# Design review: an antibody Fv against a PilZ domain-containing protein

The target is a PilZ domain-containing protein from Alphaproteobacteria: METVDEALNAKLIACWQAALNTDDPEESQRWVEMAEWLSHRGDIPMPPPEPATSRRRVSDERRRFPRVPVRSPALLALEGRVLRGETLNLSRTGACFMFTDQNDLGEGETGSFTVQGWLEDRPALVLAVEPGMLRLRFADR

The starting Fv, with heavy (HC) and light (LC) chains each numbered sequentially: VH: QVQLVQSGAEVKKPGASVKVSCKAFGYNFKVSFIHWVRQAPGQGLEWVGWIIGGSGLTNYAQKFQGRVTMTRDTSISTAYMELSRLRSDDTAVYYCARLDDDLDVLDIWGQGTMVTVSS VL: DIQMTQSPSSVSASVGDRVTIACRASESIYNDLNWYQQRPGKAPQLLIYAASRLHSGVPSRFSGSGSGTDFTLTINSLQPEDFATYYCQQDSKLPYTFGGGTKLEIK

Structure prediction before any mutation:
Amino acid sequence: METVDEALNAKLIACWQAALNTDDPEESQRWVEMAEWLSHRGDIPMPPPEPATSRRRVSDERRRFPRVPVRSPALLALEGRVLRGETLNLSRTGACFMFTDQNDLGEGETGSFTVQGWLEDRPALVLAVEPGMLRLRFADR
Amino acid sequence: QVQLVQSGAEVKKPGASVKVSCKAFGYNFKVSFIHWVRQAPGQGLEWVGWIIGGSGLTNYAQKFQGRVTMTRDTSISTAYMELSRLRSDDTAVYYCARLDDDLDVLDIWGQGTMVTVSS
Amino acid sequence: DIQMTQSPSSVSASVGDRVTIACRASESIYNDLNWYQQRPGKAPQLLIYAASRLHSGVPSRFSGSGSGTDFTLTINSLQPEDFATYYCQQDSKLPYTFGGGTKLEIK
Repeated sequence: METVDEALNAKLIACWQAALNTDDPEESQRWVEMAEWLSHRGDIPMPPPEPATSRRRVSDERRRFPRVPVRSPALLALEGRVLRGETLNLSRTGACFMFTDQNDLGEGETGSFTVQGWLEDRPALVLAVEPGMLRLRFADR
Repeated sequence: QVQLVQSGAEVKKPGASVKVSCKAFGYNFKVSFIHWVRQAPGQGLEWVGWIIGGSGLTNYAQKFQGRVTMTRDTSISTAYMELSRLRSDDTAVYYCARLDDDLDVLDIWGQGTMVTVSS
Repeated sequence: DIQMTQSPSSVSASVGDRVTIACRASESIYNDLNWYQQRPGKAPQLLIYAASRLHSGVPSRFSGSGSGTDFTLTINSLQPEDFATYYCQQDSKLPYTFGGGTKLEIK
């Protein structure tokens, strides 16, 4: 018998994809709620939330689009360099991106953000730089 | 307090250029979008484009492509909009406005700069 | 471009009245609609965003509703300071576009 966890996990990922692919914030929220319901029903643990260590967390409650806890390989291509790491979460308008090395990266730089299997070459603005983490705002709207 | 302060009114002849400034106070200019919106006398509002304070990346409405140039000076937290080859229908109040990066809305506006183009 | 149509273009009302202003988009903008108040000689000020969410510091007598293509701004218990022009604006797609405005005159 095919495992229920594999089928439910595939549906969970499909809900996150749908949440990220809609321009409608209410539809995005409905997909996130569906994903949460599937996780509960299948006893599938959700990835942990982004760390509460940031001085820049003030805006979390004000977000227009929900964040989905996608953990996927990602890169940020800046002029003259590439940062590689993994997402903590994505939304229609932004991301949290973890990387292993601190660099002289500054707030206000823009680059091209790619998340394996989720998005390619999206223009992104660095909103905040934390130890090992970036907050990004997409610049294509 | 968070605010945007714009340069003073300008009177120009057709064919000239105008450069309007927008100085930001009380927030991190480098991580913000500054939008430009104009309003002809007695008319509605028209979006011109945006610039990112830190990187200088821009996006212009197609109507203004080729005539508008947006720049900034990060050291004084100031954005600029220059409009060239002015015509009488460019007469308007030009506003700068900040995009709130979480809500994606224009929440803080400058006081406006009247640009009058007359022959 | 998305066209935004506002009605009425003007309205006269008394202090204490309820006023309703309509805004229609030429295609679905979901809930990506903002309302601004502009007093004479002043910059626009944000009232409502995401169709129905009240901006910080805006009195609770203002409310917004709607989704898709049809939207409404309501002012309950109109006050003298509410004399202004009101604009809807979509931020679903660039270029951002605005309604033609509704001038509210207080009798």

All structures and binding effects here are computed predictions, not experimental measurements.

## 1. HC N28L and HC D101N

HC Asn28, in CDR-H1, hydrogen-bonds to target Glu107, while HC Asp101, in CDR-H3, grazes target Leu127 and Arg137. With both replaced, the variant scores about level with the starting design, which remains the parent sequence.

HC Leu28 gives up the hydrogen bond and only brushes target Arg55, while HC Asn101 settles against target Leu127. A small loss and a small gain may cancel, or neither change may matter much.

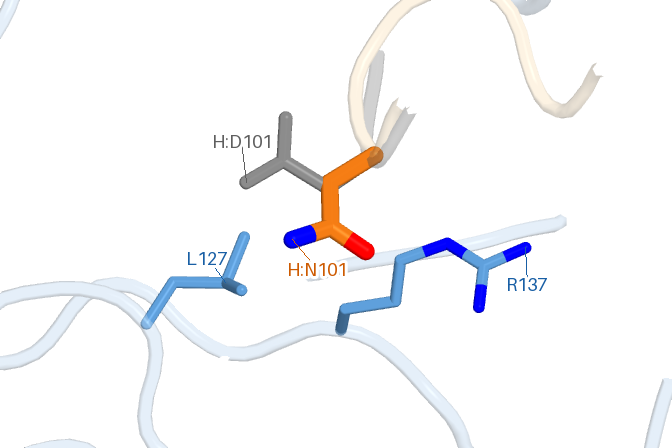
HC D101N near target Leu127 and Arg137, with the old side chain gray, the new one orange and target residues blue. Dashes in these pictures mark polar contacts in a single prediction; the text counts only contacts that most of the models share.

## 2. HC D104W

HC Asp104, in CDR-H3, forms a salt bridge with target Arg137. Tryptophan here is strongly disfavored by the calculation.

The model cannot place this variant reliably, so there are no new contacts to interpret. Losing the charge pair and fitting a bulky ring in its place are both plausible costs.

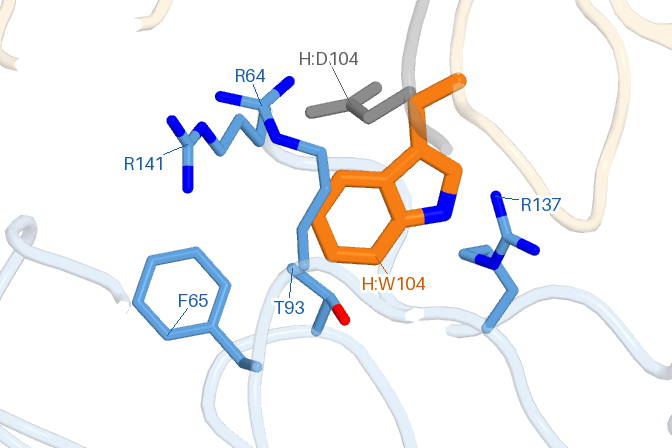
HC D104W with target Arg64, Phe65, Thr93, Arg137 and Arg141.

## 3. LC S92T

LC Ser92, in CDR-L3, makes only glancing contact with target Arg141. The threonine variant is more likely to bind, by the model, and becomes the parent sequence.

LC Thr92 itself merely skims target Arg92 and Arg141. The gains lie elsewhere: LC Asp32 forms a salt bridge with target Arg92, LC Asp91 forms one with target Arg141, and HC Asp104 meets target Phe65. Threonine's branched side chain may steady the loop and so position its neighbors.

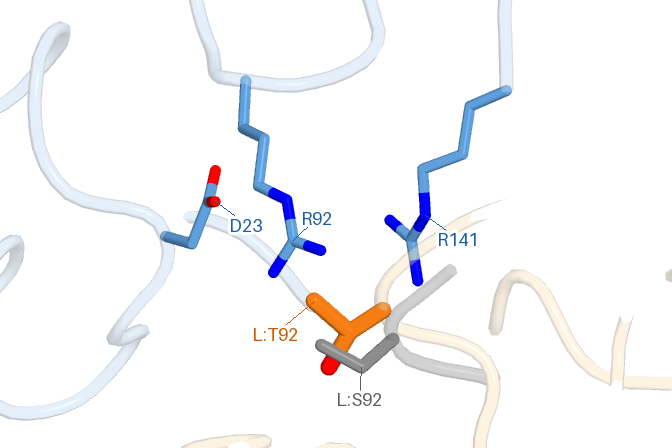
LC S92T with target Asp23, Arg92 and Arg141.

## 4. HC D101F

In the new parent sequence, HC Asp101 rests against target Leu127. With phenylalanine there, the Fv is expected to be a much weaker binder.

The ring reaches target Leu125, Leu127 and Arg137, but HC Phe33 loses its contact with that arginine. The salt bridge from HC Asp100 to target Arg62 also breaks, and HC Asp102 leaves target Ser59. Since the similarly small asparagine can replace aspartate in variant 1, bulk is a likelier problem than lost charge.

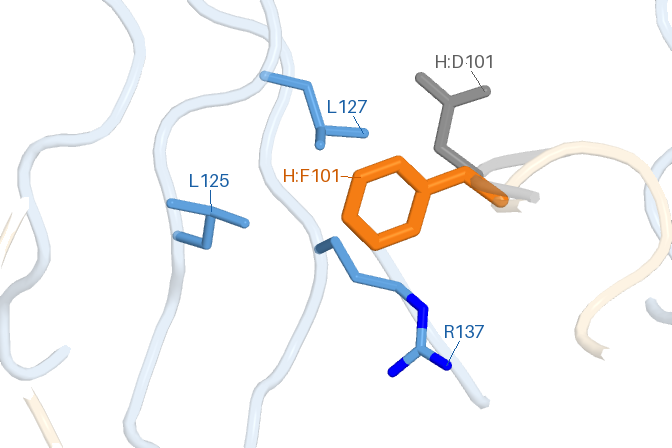
HC D101F with target Leu125, Leu127 and Arg137.

## 5. HC L99K and HC L103F

Both positions lie in CDR-H3. HC Leu99 lightly touches target Arg137, and HC Leu103 lies against target Arg62 while making a backbone hydrogen bond to target Arg64. The pair scores far below the parent sequence.

HC Lys99 hydrogen-bonds to the backbone of target Arg141 but brings a positive charge close to target Arg137. HC Phe103 still contacts target Arg62, without the backbone bond, and the neighboring contacts lost in variant 4 disappear again. Repulsion and loop distortion could both contribute.

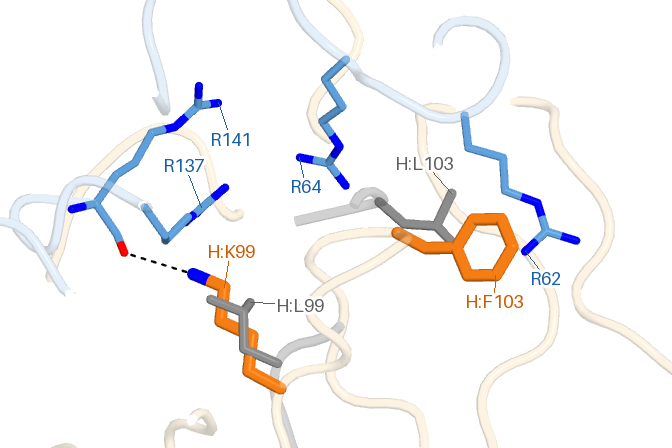
HC L99K and HC L103F with target Arg62, Arg64, Arg137 and Arg141.

## 6. HC G54N and LC D91N

HC Gly54, in CDR-H2, just reaches target Gly108. LC Asp91, in CDR-L3, forms salt bridges with target Arg64 and Arg141, plus a backbone hydrogen bond to the latter. The variant is neither favored nor disfavored by the calculation, and the parent sequence stands.

HC Asn54 fits against target Gly108 and hydrogen-bonds to the backbone of target Glu107. LC Asn91 trades its old contacts for a backbone hydrogen bond to target Arg64, which now forms a salt bridge with HC Asp104. Such compensation may make the charge at LC position 91 dispensable.

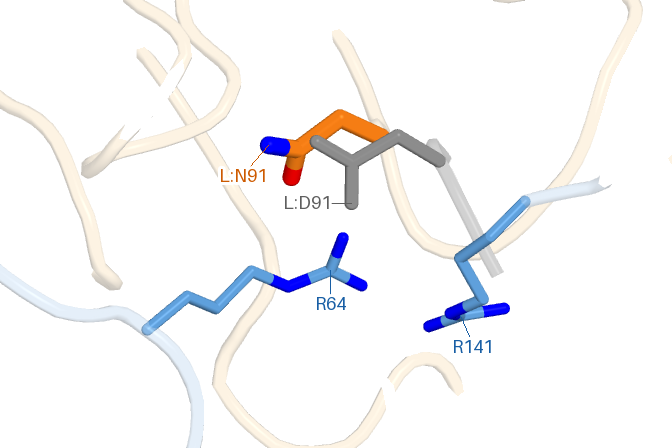
LC D91N with target Arg64 and Arg141.

## 7. LC N31Y

LC Asn31, in CDR-L1, sits at the fringe of target Pro25, Glu26 and Arg64. Tyrosine makes the Fv less likely to bind, by the model.

The larger side chain retains only a faint contact with target Arg64. It apparently finds no useful surface to cover, though the contacts do not fully explain the decline.

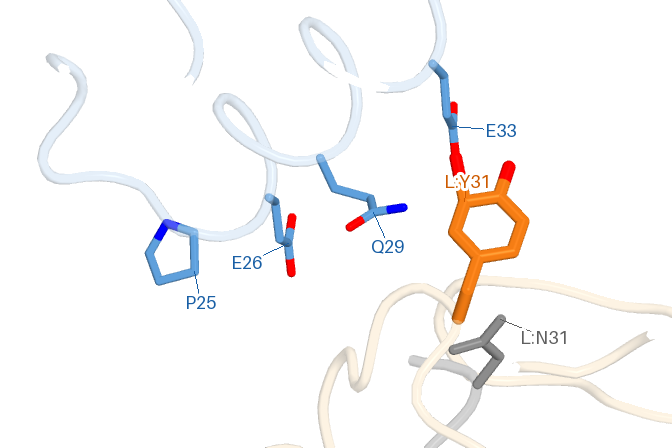
LC N31Y with target Pro25, Glu26, Gln29 and Glu33.

## 8. LC N31D and LC N34Y

This variant makes the same peripheral LC Asn31 acidic and enlarges LC Asn34, a CDR-L1 residue in marginal contact with target Arg64. It scores below the parent sequence.

LC Asp31 contacts target Pro25 and forms a salt bridge with target Arg64, but approaches the like-charged target Glu26. LC Tyr34 hydrogen-bonds to the same arginine. Meanwhile, HC Asp104 loses its contacts with target Arg64 and Phe65, and LC Asp32 parts from target Arg92. Repulsion and displaced contacts probably outweigh the new bonds, although neither change is isolated.

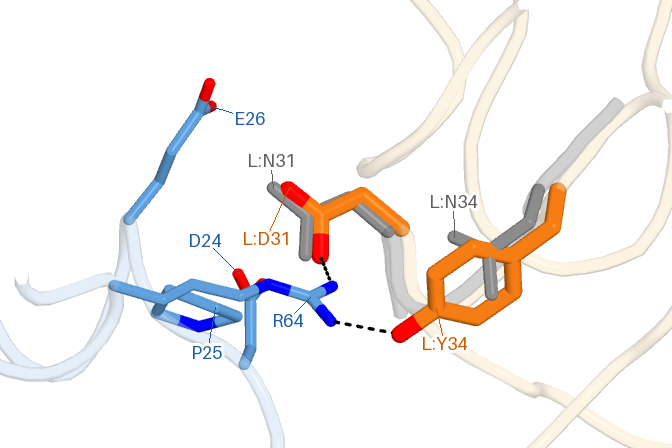
LC N31D and LC N34Y with target Asp24, Pro25, Glu26 and Arg64.

## 9. HC L103F

HC Leu103, which contacts target Arg62 and bonds through its backbone to target Arg64, now changes alone. The variant is disfavored by the calculation.

HC Phe103 stays against target Arg62 but loses the backbone bond, and HC Asp100 and HC Asp102 both lose contacts with Arg62. The ring seems to unsettle the loop. The penalty is smaller than in variant 5, suggesting that HC L99K adds its own cost there.

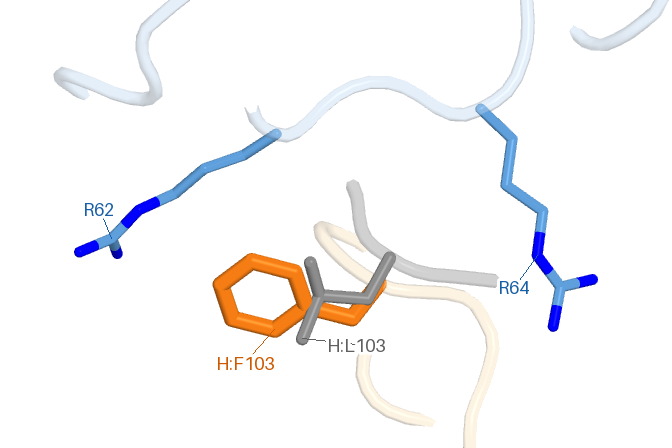
HC L103F with target Arg62 and Arg64.

## 10. LC D91E

LC Asp91 pairs with both target Arg64 and Arg141, and glutamate carries the same charge one carbon farther out. The variant is expected to be a weaker binder.

LC Glu91 keeps only the bridge to target Arg64. HC Asp104 and LC Asp32 suffer the same losses as in variant 8. The extra reach probably pulls the shared arginine network out of alignment.

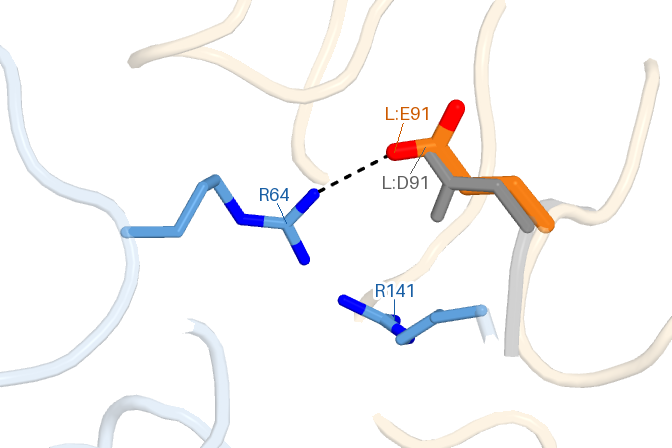
LC D91E with target Arg64 and Arg141.

## 11. LC D32N and LC D91S

LC Asp32, in CDR-L1, forms salt bridges with target Arg64 and Arg92, as LC Asp91 does with target Arg64 and Arg141. Neutralizing both is favored by the calculation, and the pair joins LC S92T in the parent sequence.

LC Asn32 hydrogen-bonds to target Arg64, Arg141 and the backbone of Asp23. LC Ser91 makes little contact, while LC Asn31 gains a hydrogen bond to target Arg64. Some CDR-H3 contacts with target Ser59, Arg64 and Phe65 are lost.

An amide can both donate and accept hydrogen bonds, and costs less to strip of water than a carboxylate. That may suit this patch of mixed charge, but the credit belongs to the two changes together.

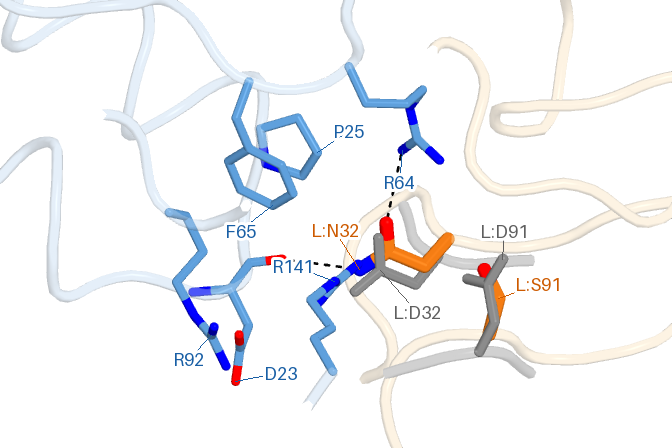
LC D32N and LC D91S with target Asp23, Pro25, Arg64, Phe65, Arg92 and Arg141.

## 12. HC D104E

HC Asp104 now forms salt bridges with target Arg137 and Arg141. The glutamate variant scores above the parent sequence and replaces it.

HC Glu104 keeps both bridges and also lies along target Arg141. LC Thr92 gains contact with target Asp23 and a backbone hydrogen bond to target Arg141. HC Asp102 reaches target Arg63, although HC Asp101 leaves target Leu127. The longer acid probably spans the gap more comfortably, whereas the tryptophan of variant 2 adds size without the charge.

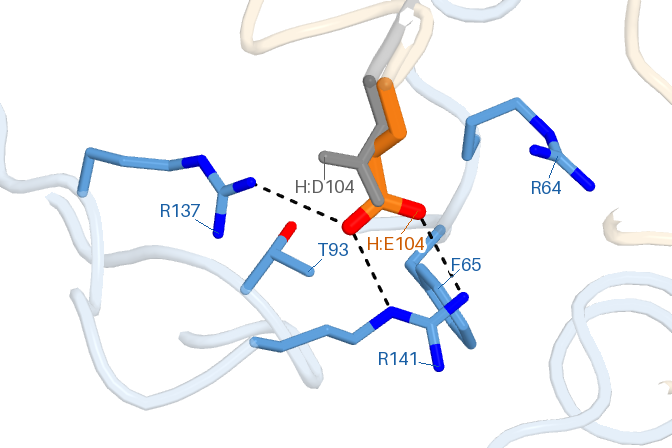
HC D104E with target Arg64, Phe65, Thr93, Arg137 and Arg141.

## 13. HC D102W

HC Asp102, in CDR-H3, engages a basic stretch of the target through salt bridges to Arg56 and Arg62, close contact with Arg62 and Arg63, and a backbone-to-backbone hydrogen bond with Arg64. With tryptophan, the Fv is far less likely to bind, by the model.

The indole lies against target Arg56, Ser59 and Arg63, but the bridges and backbone bond vanish. LC Asn32 also loses its bond to target Arg141. Aromatic contact seems a poor substitute for these polar interactions.

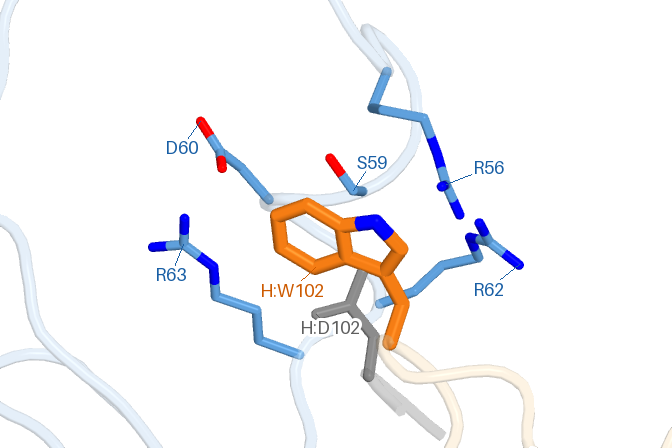
HC D102W with target Arg56, Ser59, Asp60, Arg62 and Arg63.

## 14. HC F33E

HC Phe33, in CDR-H1, covers target Leu125, Arg137 and Ala139. Glutamate here scores far below the parent sequence.

HC Glu33 forms salt bridges with target Arg137 and Arg141, but the ring's packing is gone. HC Trp50, Ile52 and Ser55 also lose contact with target Ala139, Thr110 and Glu109, respectively. The ring likely organizes a hydrophobic cluster that extra charge pairs cannot replace.

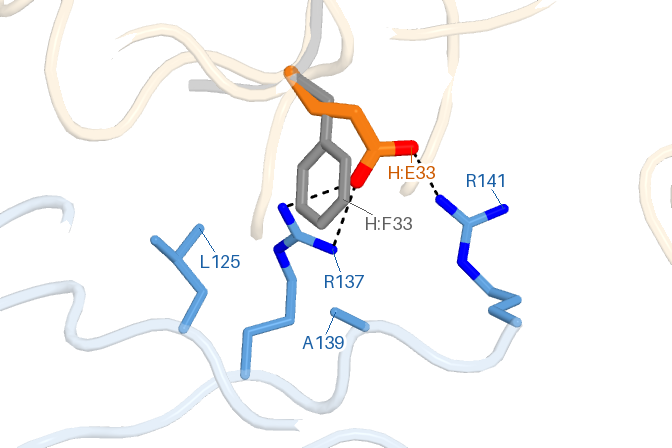
HC F33E with target Leu125, Arg137, Ala139 and Arg141.

## 15. HC V31W and HC L57S

HC Val31, in CDR-H1, nestles against target Glu107 and Leu127, and HC Leu57, in CDR-H2, against target Thr110. The double variant is expected to be a much weaker binder.

HC Trp31 keeps both partners and adds hydrogen bonds to them, while HC Ser57 scarcely reaches target Thr110. HC Asn28 loses its bond to target Glu107, and HC Glu104 its packing against target Arg141. Crowding at one site, lost nonpolar surface at the other, or both may be responsible.

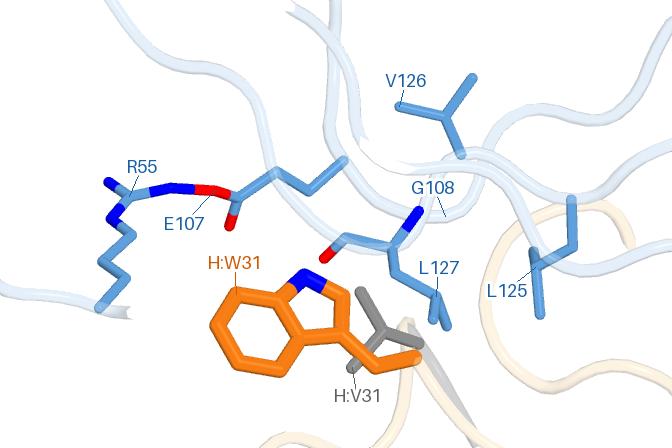
HC V31W with target Arg55, Glu107, Gly108, Leu125, Val126 and Leu127.

## 16. HC S55K and HC L103E

HC Ser55, in CDR-H2, lies along a target strand at Glu109 and Thr110, hydrogen-bonding to Thr110 and, backbone to backbone, to Gly108. HC Leu103 leans on target Arg62. Introducing both charges is disfavored by the calculation.

HC Lys55 and HC Glu103 gain salt bridges to target Glu79 and Arg62, respectively. However, target Thr110 loses both the hydrogen bond and its contact with HC Leu57, and HC Asp102 leaves target Arg63. The new bridges may not repay the poorer fit, though each change's share is unknown.

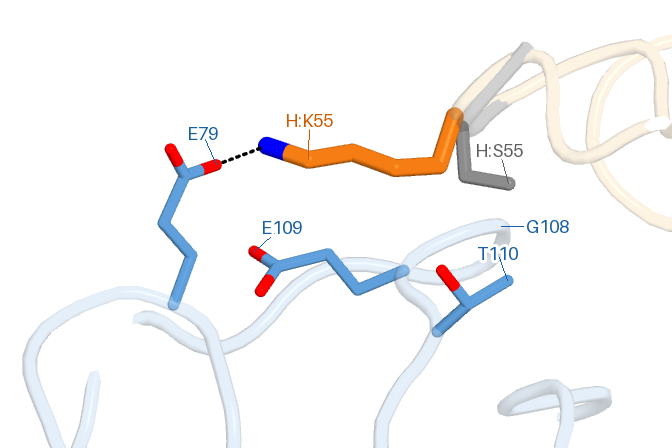
HC S55K with target Glu79, Gly108, Glu109 and Thr110.

## The resulting design

Variant 12 is the best overall. It carries HC D104E with LC D32N, D91S and S92T, scores far above the starting design, and has a confidently predicted interface.

Its sequence: VH: QVQLVQSGAEVKKPGASVKVSCKAFGYNFKVSFIHWVRQAPGQGLEWVGWIIGGSGLTNYAQKFQGRVTMTRDTSISTAYMELSRLRSDDTAVYYCARLDDDLEVLDIWGQGTMVTVSS VL: DIQMTQSPSSVSASVGDRVTIACRASESIYNNLNWYQQRPGKAPQLLIYAASRLHSGVPSRFSGSGSGTDFTLTINSLQPEDFATYYCQQSTKLPYTFGGGTKLEIK

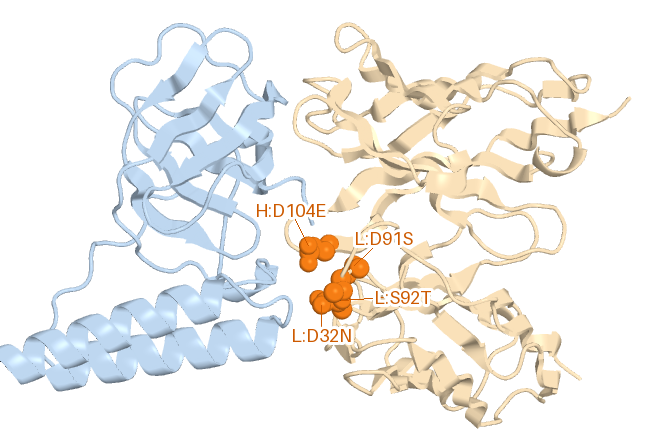
The final complex, with the target pale blue, the binder pale orange and side chains that differ from the start as orange spheres.

## What this target wants from a binder

The predictions favor an acidic CDR-H3 facing the target's arginines: HC Asp100 and Asp102 at target Arg62, the latter also reaching target Arg56, and HC Glu104 spanning target Arg137 and Arg141. Leucine is preferred at HC position 103. Every aromatic tried at HC positions 101 to 104 is disfavored, and lysine at HC position 99 appears costly too.

Against the target's strands, the model favors close packing. HC Phe33 appears central, with HC Val31, Trp50, Ile52 and Leu57 helping to cover target Thr110, Leu125, Leu127 and Ala139, and the small HC Ser55 supplying hydrogen bonds.

On the light chain, the calculation prefers compact, neutral polar residues near target Asp23, Arg64 and Arg141: LC Asn31, Asn32, Ser91 and Thr92. Tyrosine at LC position 31 and glutamate at LC position 91 are disfavored. Across the interface, the predictions argue against adding a ring or a salt bridge at the expense of the neighbors' fit.